# Nanobody variants against the SipL SPOCS domain-containing protein

The target was the SipL SPOCS domain-containing protein from Eubacteriales.

Target sequence: MGKKELQVPVVVGVGSEQFFIEKEIKVSPPSPPIFEIKEIKKWIEVYDVKVIPGKVIFNAYLWKNIVYKTVEHVHDDSVNGPVFHLTTKIPFGGFVTICPVEGEKVCPGDTPELIEAVVEGEIDDLQSKTIVCGVPAYEKLLEKVVVRLTFKVVRVQHVTVDEFKDKDKDKDKEKDKDKCKDYDKDYDKEKFCAKEAFPYKGRYY

Starting nanobody, numbered sequentially: QVQLQESGGGLVQPGGSLRLSCAASGSTLKILLNGWYRQPPGKQREWVATILFNGKLNYADSVKGRFAISRDNAKNTVYLQMNDLKPEDTAVYYCNALTRIDDSWGQGTQVTVSS

All structures and binding effects described here were computed, not measured, and should be read as predictions.

## 1. L33M

Binder L33, in CDR1, only grazed target V14, I115 and T150. L33M was predicted to improve binding and became the running best. The methionine packed against target I115, and in a shifted pose binder W47 and T50 gained hydrogen bonds to target E116, while binder Y37 stopped packing on it. The longer, flexible side chain may have reached the hydrophobic surface more easily.

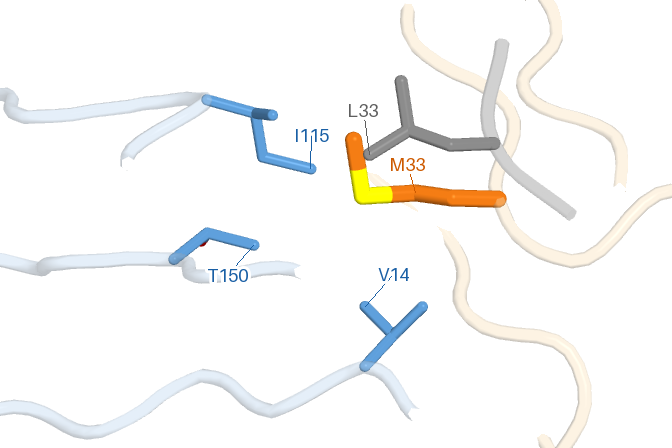
L33M beside target V14, I115 and T150, with the old side chain gray, the new one orange and target residues blue. The close-ups each come from a single predicted structure, whose polar contacts are dashed; the text follows the consensus of the predictions, so the two can differ.

## 2. N58Y

In CDR2, N58 packed on target R148 and hydrogen-bonded to it. Predicted binding was much stronger with N58Y, which was carried forward. The tyrosine packed on target S16 and R148 and hydrogen-bonded to the S16 backbone, a bond that binder K56 lost as the pose moved. A ring lying against the arginine, with a hydroxyl reaching the neighboring strand, probably suited this site.

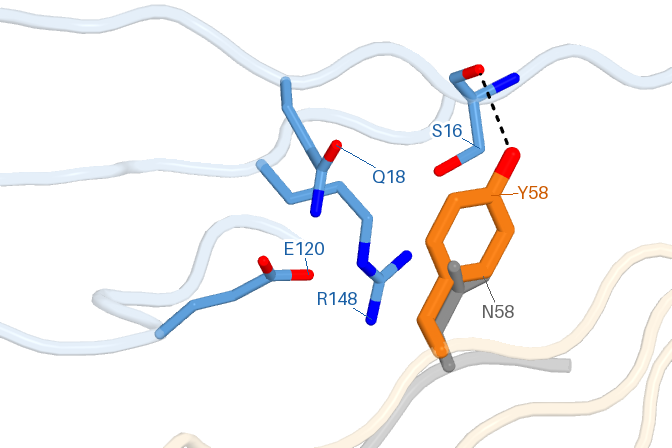
N58Y with target S16, Q18, E120 and R148.

## 3. T50Q

T50, also in CDR2, formed hydrogen bonds with target E116 and R148. T50Q was predicted to be strongly deleterious. Glutamine kept only the bond to R148, the binder shifted, and its W47 also lost the hydrogen bond to E116. The longer side chain was probably a poor fit for this compact polar network.

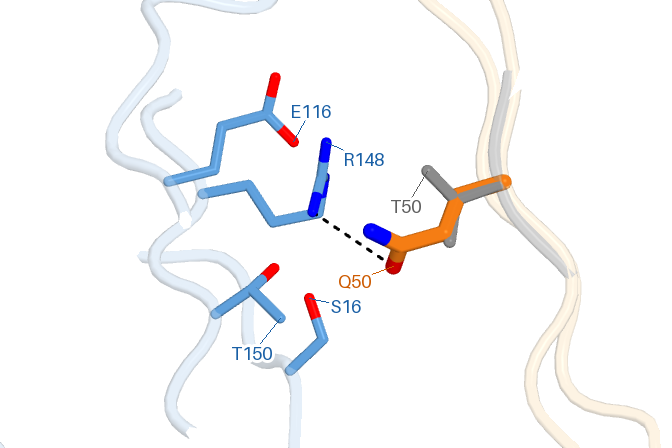
T50Q near target S16, E116, R148 and T150, with the old binder laid onto the new pose.

## 4. R100Y

In CDR3, R100 packed on target V10, V101 and E104, formed a salt bridge with E104, and bonded to the V11 backbone through both its main chain and side chain. R100Y was predicted to impair binding. Tyrosine retained the main-chain bond and packed on target V101 and D168, but apparently could not make up for arginine's charge and side-chain hydrogen bonding.

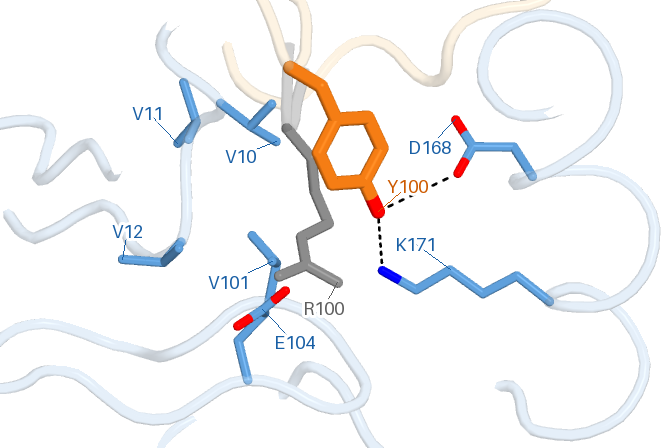
R100Y among target V10, V11, V101, E104 and D168.

## 5. F53K

The CDR2 residue F53 rested on target V14, C99 and V101. With F53K, predicted binding was weaker. The pose changed and the lysine found no lasting contact, consistent with a hydrophobic patch that suits a ring better than a charge.

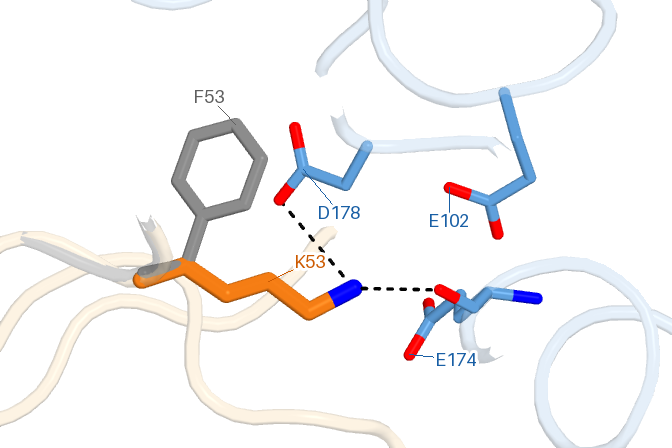
F53K with target E102, E174 and D178, the old binder laid onto the new pose.

## 6. I101N

Binder I101, in CDR3, lay in marginal contact with target P9 and V10. I101N ranked far lower. Asparagine made no steady contact, and binder F53 lost its packing on target V14. These changes hardly explained so large an effect, although isoleucine may have helped shape the loop.

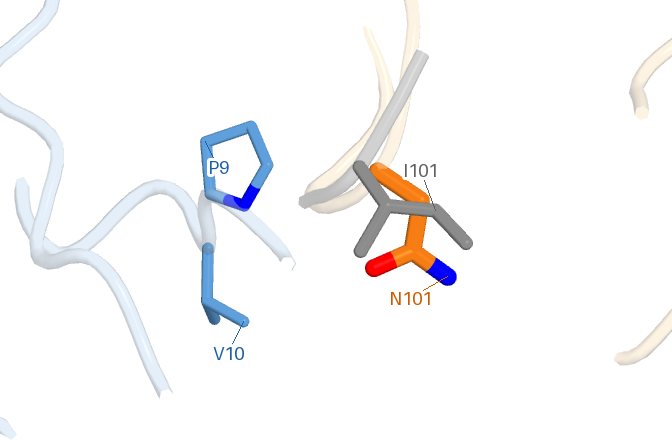
I101N beside target P9 and V10.

## 7. N54W and D103S

N54 in CDR2 packed on target C99, whereas D103 in CDR3 had no stable target contact. Together, N54W and D103S were predicted to be beneficial, and both entered the running best. The tryptophan covered target V14, C99 and C193, the serine remained unengaged, and binder L29 packed on target F164 in the adjusted pose. Broader hydrophobic burial was a plausible cause, but neither edit was tested alone.

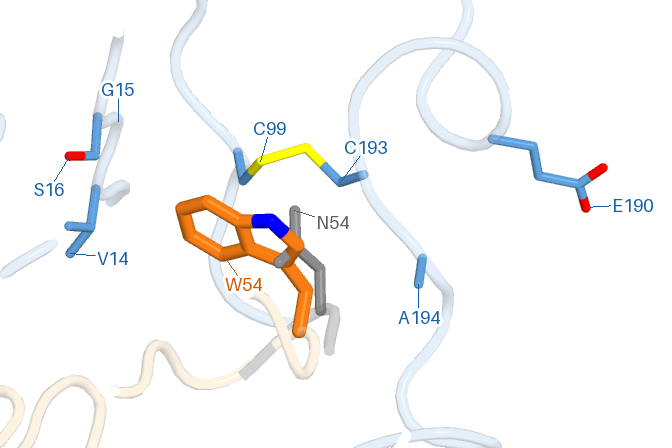
N54W with target V14, G15, S16, C99 and C193.

## 8. Y58D

Binder Y58 now packed on target S16, Q18 and R148 and bonded to the S16 backbone. Predicted binding weakened with Y58D. Aspartate formed a salt bridge with R148 but lost S16 and Q18. In the shifted pose, binder T50 lost its bond to R148, binder K56 approached that like charge, and binder K64 paired with target E120. The new charge pairs apparently did not replace tyrosine's wider reach.

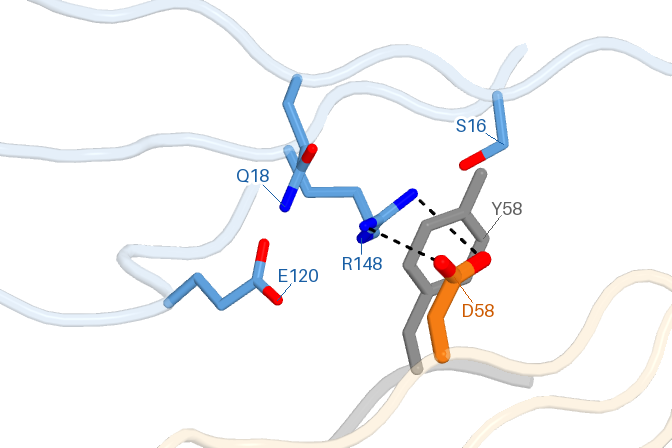
Y58D facing target S16, Q18, E120 and R148.

## 9. G55V

G55, in CDR2, had no persistent contact with the target. The G55V variant ranked lower. Valine added no contact, and although binder L52 reached target V14, binder L32 and W54 both lost it, with W54 also leaving target C99. Glycine may have allowed a turn that positioned the neighboring aromatic residues.

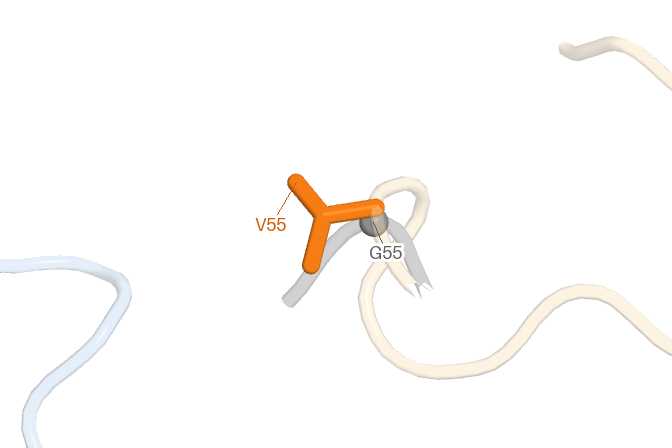
G55V with the old binder laid onto the new pose and no target residue close enough to draw.

## 10. Y59F

Y59 in CDR2 only brushed target E120. Y59F was predicted to be neutral and was not retained. Phenylalanine made no steady contact, suggesting that the hydroxyl had contributed little.

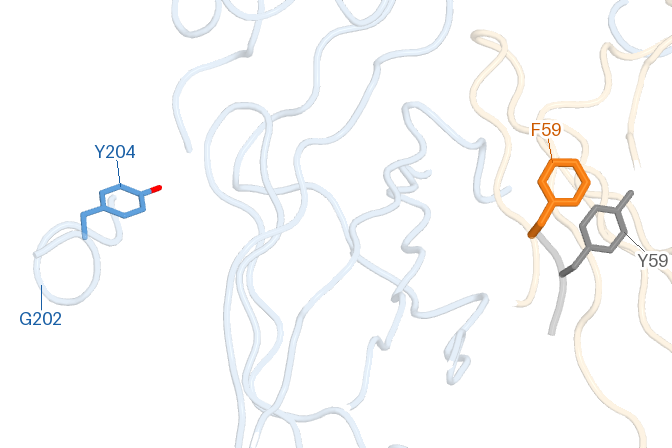
Y59F near target G202 and Y204.

## 11. L98Y and T99M

In CDR3, L98 lightly touched target V14, I115 and K152, and T99 skimmed target V11. The combination of L98Y and T99M left predicted binding essentially unchanged, and neither was kept. Tyrosine packed on target I115 and bonded to its backbone, methionine remained marginal, and binder T50 gained packing on target E116. The added contacts gave no net benefit, though opposing effects of the edits could not be excluded.

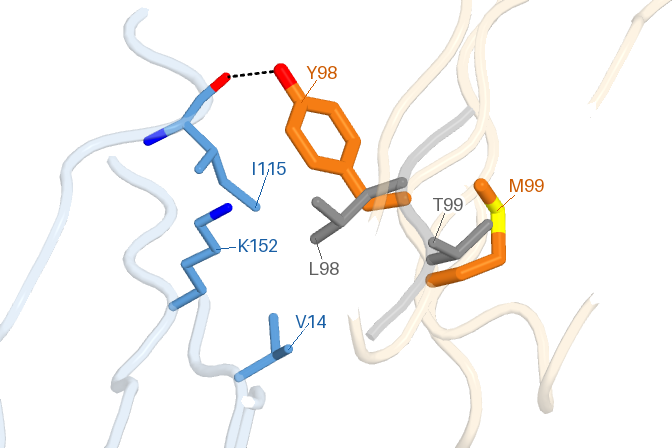
L98Y and T99M with target V14, I115 and K152.

## 12. T28D

The CDR1 residue T28 sat just within reach of target K165. T28D ranked about level with the running best and was set aside. The pose shifted, but aspartate formed no lasting salt bridge, perhaps because this peripheral site was exposed to solvent.

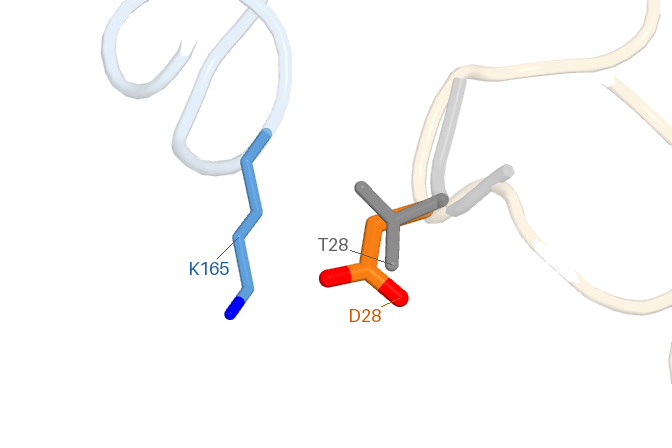
T28D near target K165.

## 13. Y58L and R100E

Binder Y58 spanned target S16, Q18 and R148, while binder R100 engaged target V10, V11, V101 and E104. Combining Y58L with R100E was predicted to impair binding. Leucine packed only on R148. Glutamate kept the main-chain bond to V11 but paired with target K167 instead of E104. As the pose moved, binder W47 and T50 lost their bonds to target E116. Either edit could have been responsible, since other replacements at both positions had also ranked lower.

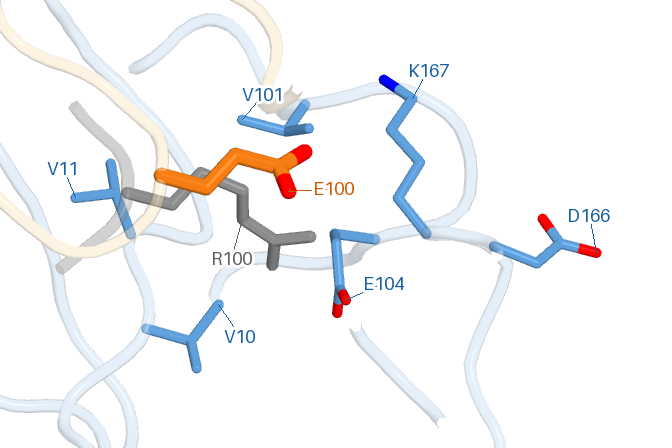
R100E among target V10, V11, V101, E104 and K167.

## 14. L98R

Binder L98 remained at the fringe of target V14, I115 and K152. L98R ranked far below the running best. No reliable pose was obtained, so its contacts were unknown. Because uncharged tyrosine had been tolerated alongside T99M, a positive charge near K152 was a more plausible problem than size alone.

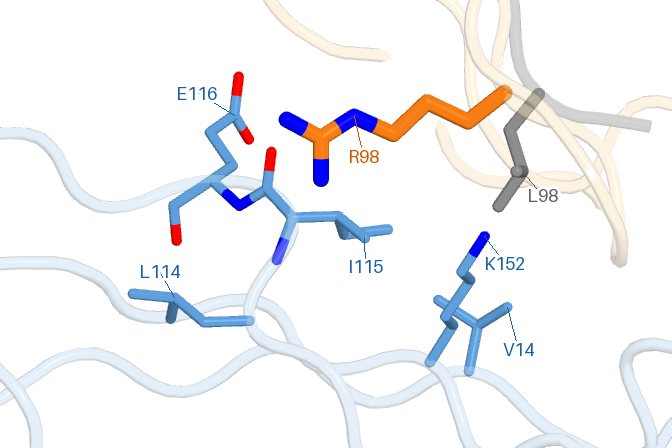
L98R near target V14, I115, E116 and K152, with the variant laid onto the earlier design's pose.

## 15. L57I

L57, in CDR2, had no sustained target contact. L57I was predicted to have little effect and was not adopted. Isoleucine merely grazed target Y205, as might be expected of a conservative exchange at the edge of the interface.

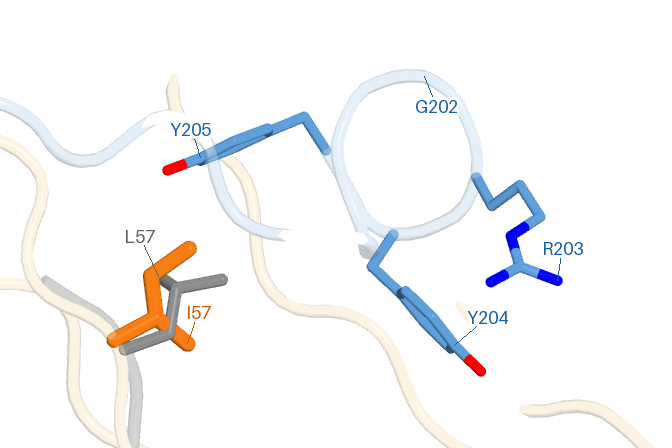
L57I alongside target G202, R203, Y204 and Y205.

## 16. L32F

In CDR1, L32 nestled against target V11, V14 and V101. Predicted binding was weaker for L32F. Phenylalanine retained only V101, suggesting that the flat, larger ring fitted among these valines less well than branched leucine.

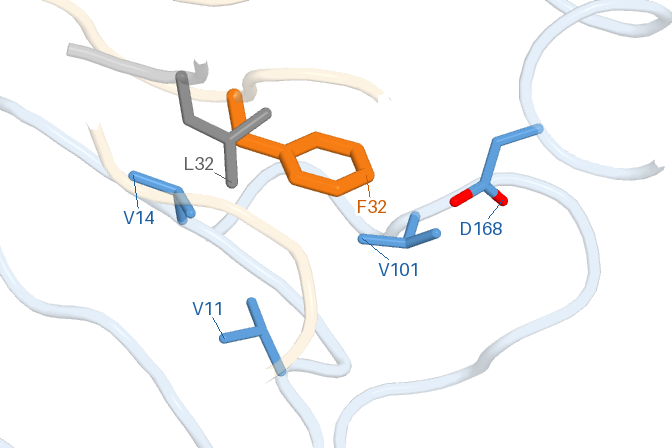
L32F with target V11, V14, V101 and D168.

## Final design and the target's preferences

The best design overall was variant 7, carrying L33M, N54W, N58Y and D103S. It ranked far above the starting nanobody, and its interface was modeled with confidence.

Final sequence: QVQLQESGGGLVQPGGSLRLSCAASGSTLKILMNGWYRQPPGKQREWVATILFWGKLYYADSVKGRFAISRDNAKNTVYLQMNDLKPEDTAVYYCNALTRIDSSWGQGTQVTVSS

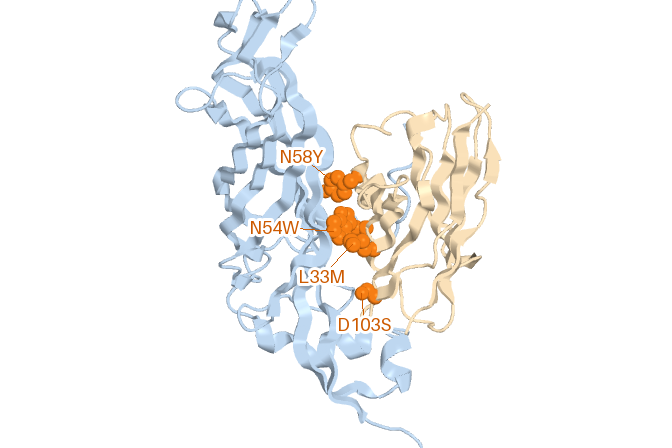
The final complex, with the target pale blue, the binder pale orange and side chains that differ from the start as orange spheres.

The predictions favored hydrophobic coverage of target V11, V14, C99, V101 and C193, supplied by leucine at binder position 32 and aromatic residues at 53 and 54, although W54 was assessed only together with S103. Binder M33 added flexible packing on target I115 and E116, and binder L29 and I101 rested on target F164.

The polar sites called for specific side chains. The models preferred a short threonine at binder position 50, bridging target E116 and R148, with binder Y37 and W47 also bonding to E116. They favored tyrosine at 58, to lie against target R148 and reach the S16 backbone, and arginine at 100, to engage target E104 and the V11 backbone.

The predictions argued against lysine at binder position 53, arginine at 98, asparagine at 101, and greater bulk at 32, 50 or 55. Replacing Y58 or R100 was disfavored even when a new salt bridge formed, whereas the peripheral edits at 28, 57 and 59 made little predicted difference.